# Mutations in a minibinder designed against prephenate dehydrogenase

The target is prephenate dehydrogenase, represented by the sequence: MSFALDDAQVAVVGLGLMGGSLAAALSTLGACRQVVGVARRRSTLTTALDLRFIHKGTTDLQEGVAEADIVILATPVQDIIAKIGIIGPMLKPQCLLMDVGSTKQAICQAMEALPGHVHPMGGHPMCGKEASGLAMADPALYRDQVFVLSPLARTSAKAVDLGKSLALSIGARPLILDPQRHDRLVAAISHLPYMLAVTLVKAAEDVASGDPMVWKLAASGFRDTSRLAAGDITMMLDILATNRTHVLEMLGQAQAHLSSLMGYLEREDLVSLRKALQSARARRAGMF

The starting binder has the sequence: SYEETLASFDQNNDDERVFAKYYKKKHKVFSRSEDLSKEDYAEARKLNKEFNREYREVRRREAQ

Predicted structure:
Amino acid sequence: MSFALDDAQVAVVGLGLMGGSLAAALSTLGACRQVVGVARRRSTLTTALDLRFIHKGTTDLQEGVAEADIVILATPVQDIIAKIGIIGPMLKPQCLLMDVGSTKQAICQAMEALPGHVHPMGGHPMCGKEASGLAMADPALYRDQVFVLSPLARTSAKAVDLGKSLALSIGARPLILDPQRHDRLVAAISHLPYMLAVTLVKAAEDVASGDPMVWKLAASGFRDTSRLAAGDITMMLDILATNRTHVLEMLGQAQAHLSSLMGYLEREDLVSLRKALQSARARRAGMF
Amino acid sequence: SYEETLASFDQNNDDERVFAKYYKKKHKVFSRSEDLSKEDYAEARKLNKEFNREYREVRRREAQ
Repeated sequence: MSFALDDAQVAVVGLGLMGGSLAAALSTLGACRQVVGVARRRSTLTTALDLRFIHKGTTDLQEGVAEADIVILATPVQDIIAKIGIIGPMLKPQCLLMDVGSTKQAICQAMEALPGHVHPMGGHPMCGKEASGLAMADPALYRDQVFVLSPLARTSAKAVDLGKSLALSIGARPLILDPQRHDRLVAAISHLPYMLAVTLVKAAEDVASGDPMVWKLAASGFRDTSRLAAGDITMMLDILATNRTHVLEMLGQAQAHLSSLMGYLEREDLVSLRKALQSARARRAGMF
Repeated sequence: SYEETLASFDQNNDDERVFAKYYKKKHKVFSRSEDLSKEDYAEARKLNKEFNREYREVRRREAQ
């Protein structure tokens, strides 16, 4: 790496909530020399240019990345993997190729096939909104959020420093985390909560089919616990497909705990139930 | 947390000392309020510029 971030042309591929917010942060904070946006639709590019989130825009991937010093893939996880499979010949020597996908093992595995002159590194800012698209993009989205950096064995120390520079320039907190450990941990605190929220909504729907009054009784408790079920389905399907093993393990553990709680209720074992409830309450009280 | 992130920078490494210095400065700006003002963005831009200048200087010294 012979360049610093402020000298770099950064290409952001995908200008939804995450990619648009990243482009907006880089541009608004003057973090790099130039931001190039790559998107499927010209209307997205026109909007991003009007908002000054990007300096240039194109619908052509090769055109967008050919001169980039840094390329950031900000599309859904399966699309990121597909693009990694074809993007290597398009990248100039010493280009840093990053992603911001929600899972790391499959993406980083795909990155192993990149040409030797390209520096790959996984990325994952731990943030988001329930909404999607460029219209919801926010240059402050990454502020004070953990930004996971998942270097590969081939990722140079200079490339890691450049990734840290990028995270710092947009107000994020860099955290080095290998892909397997990342995927195992996010299965517990992100993917399982999503699946449980879906389960909660489905169970309530079963009651509503016989008595829709249930929706009039729904208050902050149901709103808060079901919130994740409103998330983007394409993103969640990509996550579940690329982190399937860890998600299944977490679902199995959740099922076992649910079965235990059911057993306590069936037996009227309020002593064991109290203990489980107190343990969970105590743990939750210290989290936030 | 802020403290854990700050502690993660290796103070025996010149690059990492610059990272730590500017992480601390930027955190003060980014943690001020829920919504960043126009002035907050200008200060953050200035800090990014200062960071990149100091980081390039460390890289030059290491290359010699």

All structures and binding outcomes described here are computed predictions, with no affinity measurements behind them.

(1) The first mutant has glutamate in place of Arg59, a third-helix residue that hydrogen-bonds to the backbone of target Met1 and lies against target Lys158. The mutation is expected to help binding and enters the parent sequence. Glu59 forms a salt bridge with that lysine, and turning repulsion into attraction probably outweighs its closeness to the target's acidic Asp161.

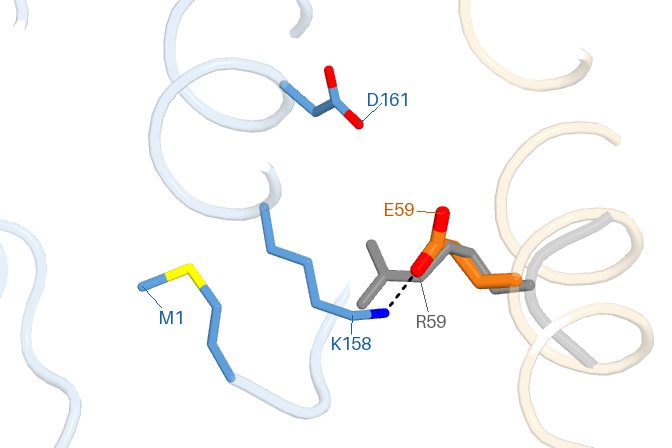
Glutamate (orange) in place of Arg59 (gray), with target Met1, Lys158 and Asp161 in blue. Dashes in these pictures mark polar contacts in a single prediction; the text counts only contacts that most of the models share.

(2) Leucine in place of Tyr41, phenylalanine in place of Asn48 and serine in place of Phe51 all fall in the third helix. Tyr41 contacts target Thr28 and Leu29, Asn48 hydrogen-bonds to the target backbone at Leu29 and Ser169, and Phe51 meets target Ser165. A large loss of binding is predicted, and the parent sequence stands. The mutant cannot be placed reliably on the target. Losing the asparagine's hydrogen bonds may contribute, but the mutations cannot be judged separately.

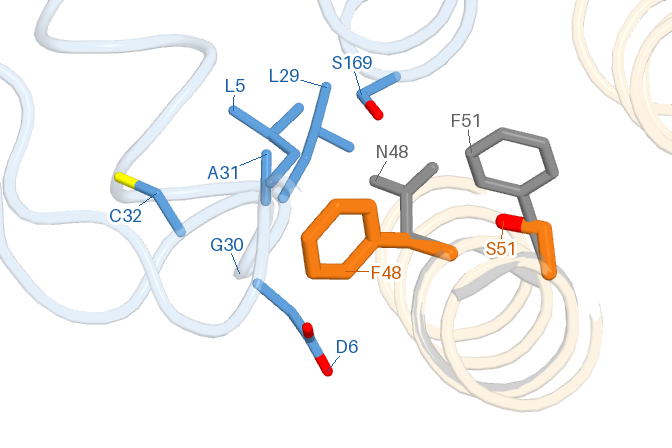
Phenylalanine in place of Asn48 and serine in place of Phe51, overlaid on the parent's pose, with target Leu29, Gly30 and Ser169.

(3) The second helix receives histidine in place of Glu16, asparagine in place of Lys26 and histidine in place of Phe30. Glu16 forms a salt bridge with target Lys164, Lys26 hydrogen-bonds to the backbone of target Leu168, and Phe30 rests against target Leu29, Arg143 and Gly171. The combination is predicted to weaken binding greatly and is dropped. No dependable bound arrangement emerges, perhaps because shorter or more polar side chains give up both reach and hydrophobic contact.

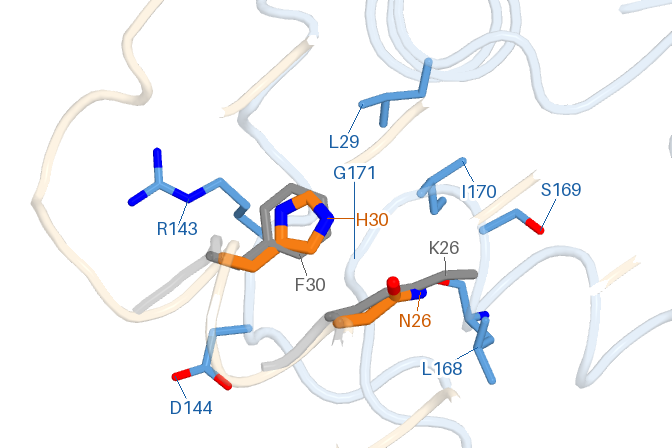
Histidine in place of Phe30 and asparagine in place of Lys26, with target Leu29, Arg143, Leu168 and Gly171.

(4) This mutant carries aspartate in place of Glu34, arginine in place of Leu36 and proline in place of Arg56. The loop residues Glu34 and Leu36 meet target Arg143, the former through a backbone hydrogen bond, while Arg56 touches target Ala4 and pairs with target Asp6 and Asp7. The predicted loss is large, and none is kept. The complex is too uncertain to assign contacts, though proline could distort the third helix and the new arginine could repel the target's Arg143.

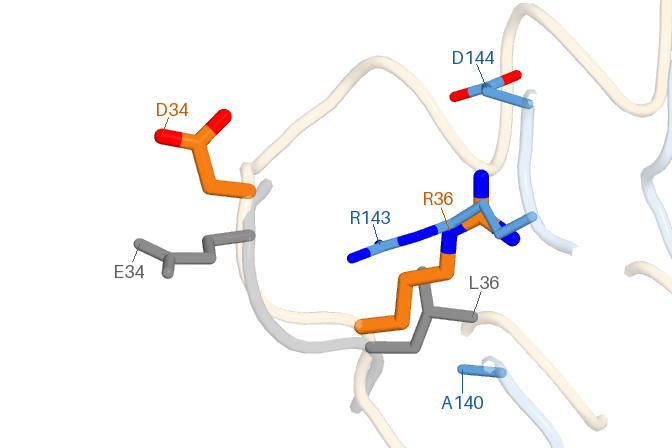
Arginine in place of Leu36 and aspartate in place of Glu34, overlaid on the parent's pose, with target Ala140, Arg143 and Asp144.

(5) Aspartate in place of Phe9 alters a loop residue that leans on target Pro174. It is expected to hurt binding, so phenylalanine stays. Asp9 finds no lasting partner, and binder Thr5 loses target Arg173, although contacts appear elsewhere. A small, charged group is probably a poor substitute for a ring on this nonpolar surface.

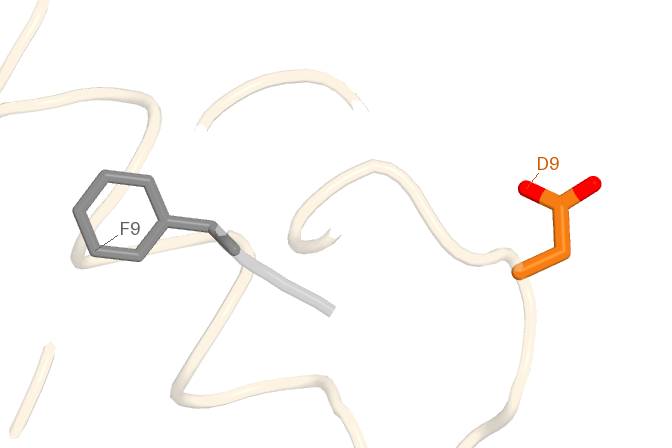
Aspartate in place of Phe9, with the parent binder overlaid on the mutant's pose and no target residue near enough to draw.

(6) Leucine in place of Tyr55 changes a third-helix residue that only grazes target Ala4 and Asp161. The result is a large predicted gain, and Leu55 joins the parent sequence. The leucine merely brushes target Ser165, so its own contacts do not explain the gain. Binder Phe9 and Phe51 both now reach target Leu168, suggesting that the smaller side chain lets the binder settle more favorably.

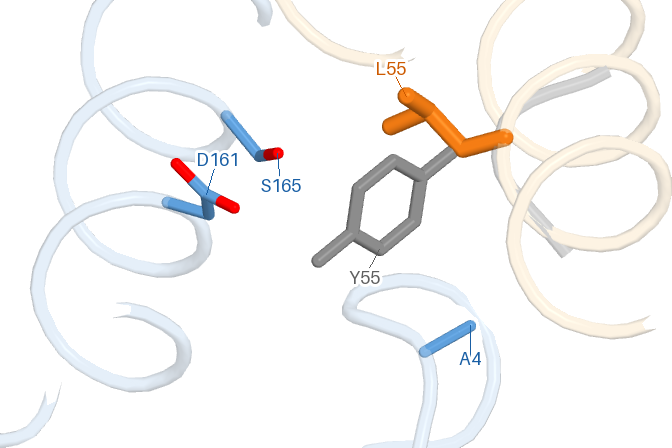
Leucine in place of Tyr55, with target Ala4, Asp161 and Ser165.

(7) Valine in place of Asp15 is combined with tryptophan in place of Phe30 and leucine in place of Ala44. Asp15 sits near the similarly charged target Asp161, Phe30 contacts target Leu29, Arg143 and Gly171, and Ala44 scarcely reaches that leucine. Together they are predicted to strengthen binding, and all are carried forward. Val15 lies against target Phe3 and Asp161, Trp30 keeps the phenylalanine's partners, and Leu44 meets target Leu29. Binder Leu55 also gains target Phe3 and Ala4. Less repulsion and fuller hydrophobic contact are plausible causes, though no single mutation can be credited.

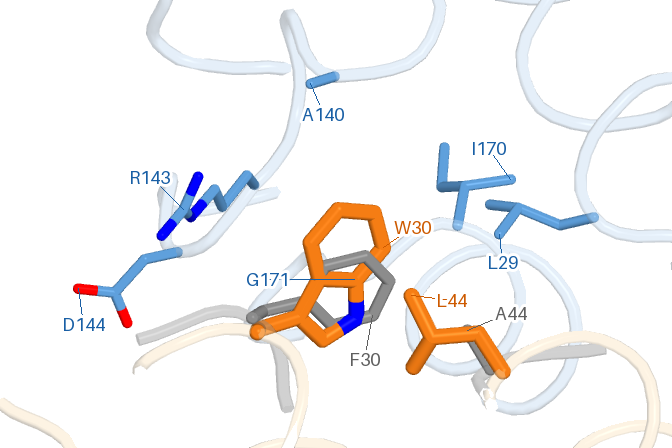
Tryptophan in place of Phe30 and leucine in place of Ala44, with target Leu29, Arg143 and Gly171.

(8) Lysine in place of Phe19 replaces a second-helix ring spanning target Asp161, Lys164, Ser165 and Leu168. Predicted binding weakens sharply, and the mutation is rejected. Lys19 forms a salt bridge with target Asp161, but the ring's broad contact disappears, along with the contacts of binder Val15 and the salt bridge of binder Glu16. An ion pair apparently cannot replace nonpolar coverage of this target helix.

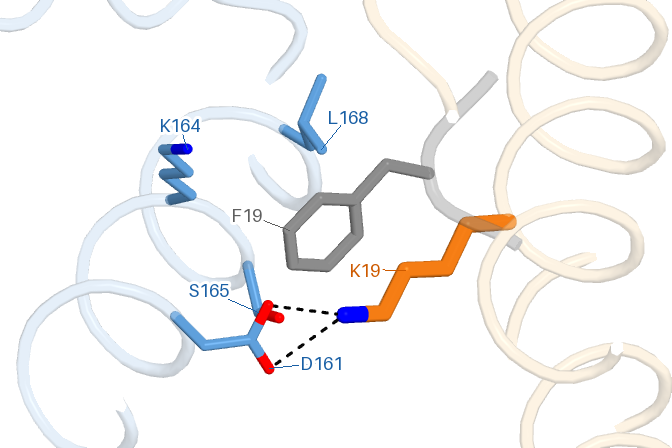
Lysine in place of Phe19, with target Asp161, Lys164, Ser165 and Leu168.

(9) Glutamate in place of Leu55 puts a charge at a position that now contacts target Phe3 and Ala4. A loss is predicted, and leucine is retained. Glu55 hydrogen-bonds to target Ser165, but binder Val15 and Val58 both lose target Phe3. The charge probably disrupts a hydrophobic cluster around the target's N-terminal segment.

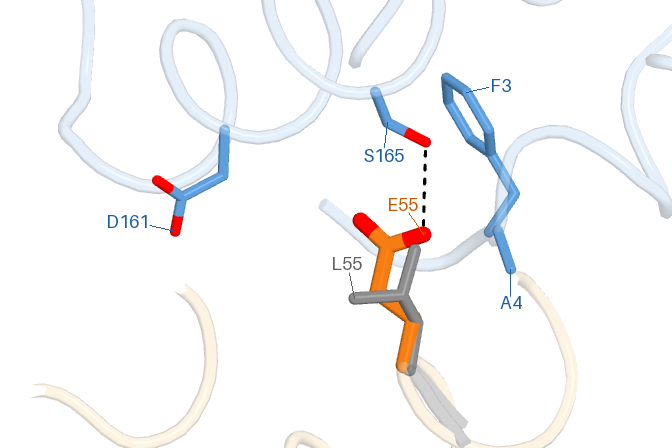
Glutamate in place of Leu55, with target Phe3, Ala4, Asp161 and Ser165.

(10) Glutamine in place of Ser1 lengthens the binder's first side chain, which has only glancing contact with target Arg173. Predicted binding is essentially unchanged, and the parent sequence stands. Gln1 is just as peripheral, which likely accounts for the indifference.

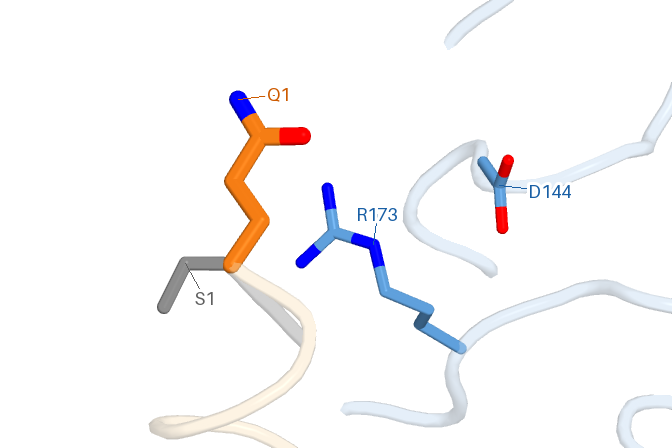
Glutamine in place of Ser1, with target Asp144 and Arg173.

(11) Here the binder has phenylalanine in place of Thr5, aspartate in place of Glu16 and phenylalanine in place of Asn52. Thr5, in the first helix, touches target Arg173, Glu16 pairs with target Lys164, and Asn52 contacts target Asp6 and hydrogen-bonds to the backbone of target Leu5. The set is expected neither to help nor to hurt and is not adopted. Phe5 adds target Leu168 and Pro174, and Phe52 spreads over target Ala4, Leu5, Asp6, Ala31 and Ser169, while Asp16 has no stable partner. Added packing may offset the lost polar bonds.

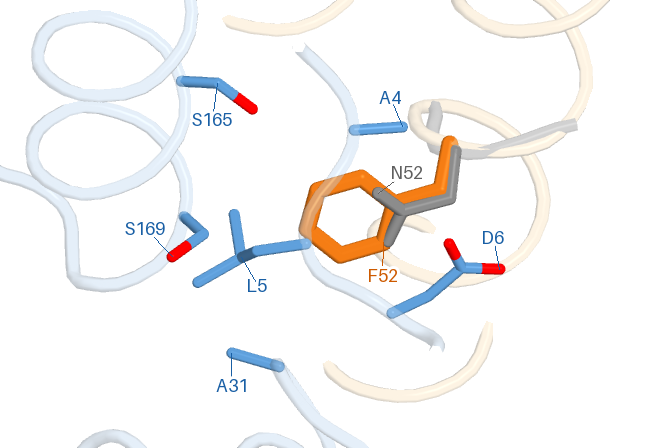
Phenylalanine in place of Asn52, with target Ala4, Leu5, Asp6, Ala31 and Ser169.

(12) Alanine in place of Tyr23 accompanies asparagine in place of Phe51 and glutamine in place of Glu59. Tyr23 contacts target Leu168 and Arg173, Phe51 contacts target Ser165 and Leu168, and Glu59 by now hydrogen-bonds to target Ser2 and touches target Phe3. These mutations are predicted to weaken binding and are set aside. Ala23 and Gln59 keep only faint contacts, and Asn51 has no consistent ones. Removing aromatic cover from the target's Leu168 is a likely contributor, though the lost hydrogen bond may also matter.

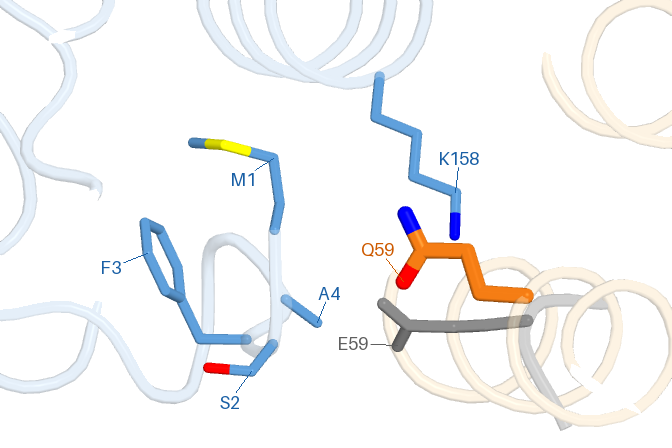
Glutamine in place of Glu59, with target Ser2, Phe3, Ala4 and Lys158.

(13) Glutamine in place of Tyr41 removes a ring lying against target Thr28 and Leu29. The prediction hardly moves, and tyrosine remains. Gln41 still meets the threonine, and binder Trp30, Leu44 and Arg45 still surround the leucine, which may make this ring dispensable.

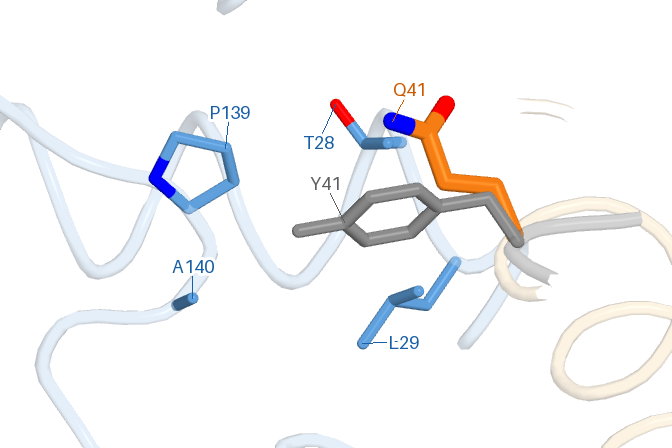
Glutamine in place of Tyr41, with target Thr28, Leu29, Pro139 and Ala140.

(14) This mutant has tyrosine in place of Ser1, leucine in place of Trp30 and methionine in place of Glu59. Ser1 skims target Arg173, Trp30 covers target Leu29, Arg143 and Gly171, and Glu59 engages target Ser2 and Phe3. The outcome is a predicted loss, leaving the parent sequence intact. Tyr1 rests on target Arg173, but Leu30 falls short of target Leu29, Met59 makes no persistent contact, and binder Val15 and Leu55 lose target Phe3. Either the smaller side chain at binder position 30 or a looser hold on the target's N-terminal segment could be responsible.

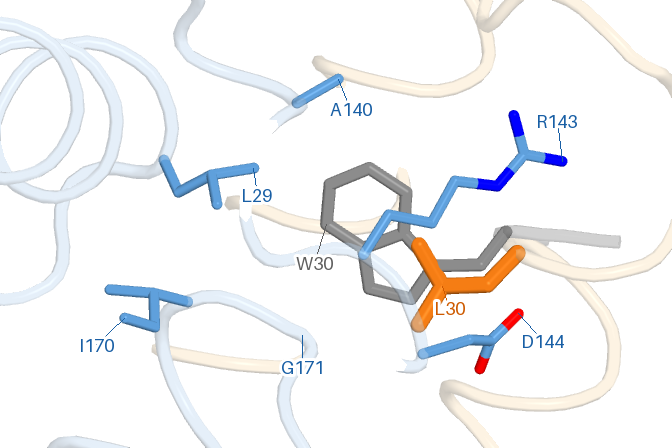
Leucine in place of Trp30, with target Leu29, Arg143 and Gly171.

(15) Valine in place of Arg45 shortens a third-helix side chain that contacts target Thr28 and Leu29 and hydrogen-bonds to the threonine's backbone. No appreciable change in binding is expected, and arginine stays. Val45 retains only the leucine contact, suggesting that the hydrogen bond adds little.

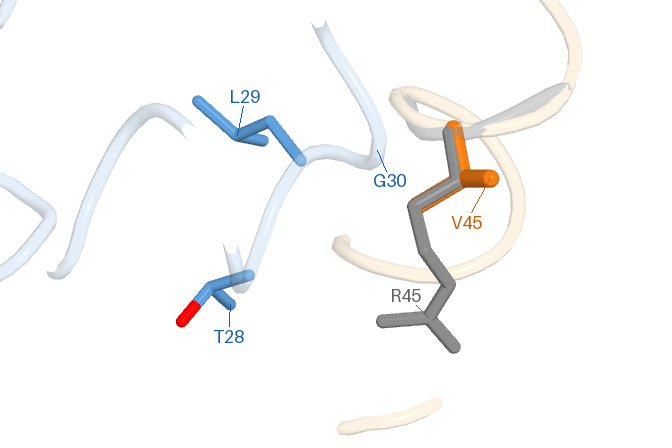
Valine in place of Arg45, with target Thr28, Leu29 and Gly30.

(16) Aspartate in place of Ser1 comes with tyrosine in place of Phe51 and glutamine in place of Arg56. Ser1 lightly touches target Arg173, Phe51 contacts target Ser165 and Leu168, and Arg56 meets target Ala4 while forming salt bridges with target Asp6 and Asp7. The combination is expected to hurt binding and is not retained. Asp1 stays peripheral, Tyr51 hydrogen-bonds to target Ser165 but leaves target Leu168, and Gln56 keeps only target Ala4. The lost salt bridges and leucine contact are both plausible causes.

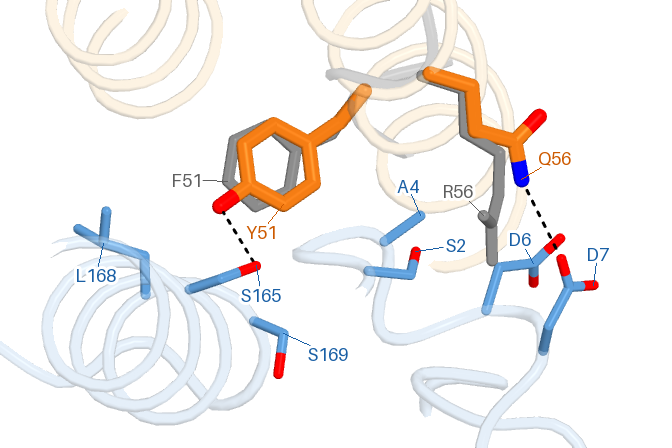
Glutamine in place of Arg56 and tyrosine in place of Phe51, with target Ala4, Asp6, Asp7, Ser165 and Leu168.

The best design overall is mutant 7, which differs from the start by Val15, Trp30, Leu44, Leu55 and Glu59. Its interface is modelled with confidence, and its predicted gain over the starting binder is large.

Its sequence is: SYEETLASFDQNNDVERVFAKYYKKKHKVWSRSEDLSKEDYAELRKLNKEFNRELREVERREAQ

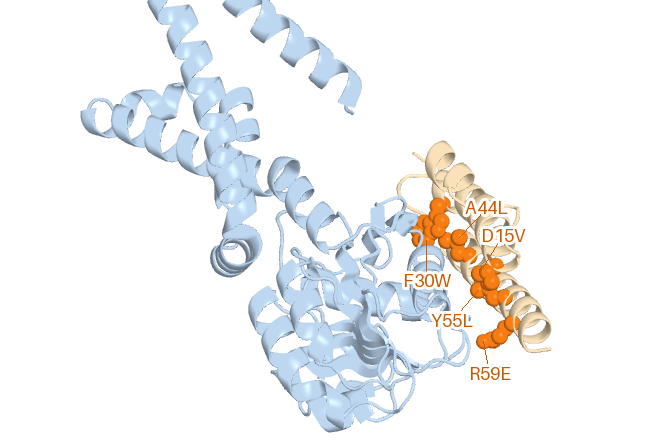
The whole final complex, with the target in pale blue, the binder in pale orange and side chains that differ from the start as orange spheres.

Against this target, the predictions favor hydrophobic coverage supported by well-placed polar groups. Single mutations give the clearest evidence: phenylalanine is preferred to the charged replacements tried at binder positions 9 and 19, near target Leu168, and leucine is preferred to tyrosine or glutamate at binder position 55, beside target Phe3 and Ala4.

Combined mutations suggest, less securely, a large aromatic at binder position 30 and leucine at 44 against target Leu29, with binder Tyr23 and Phe51 around target Leu168. They also support a small nonpolar residue at binder position 15, the hydrogen bonds from binder Asn48 to the target backbone, and binder Arg56 facing target Asp6 and Asp7. Glutamate is favored over arginine at binder position 59, although its modelled partner shifts from target Lys158 to Ser2 and Phe3. Binder positions 1, 41 and 45 tolerate the single mutations tried.

The predictions argue against placing charges in the hydrophobic contacts, even when a new salt bridge or hydrogen bond results, and against a positive charge beside target Lys158. More tentatively, they disfavor shrinking the central aromatic side chains or putting proline in the binder's third helix.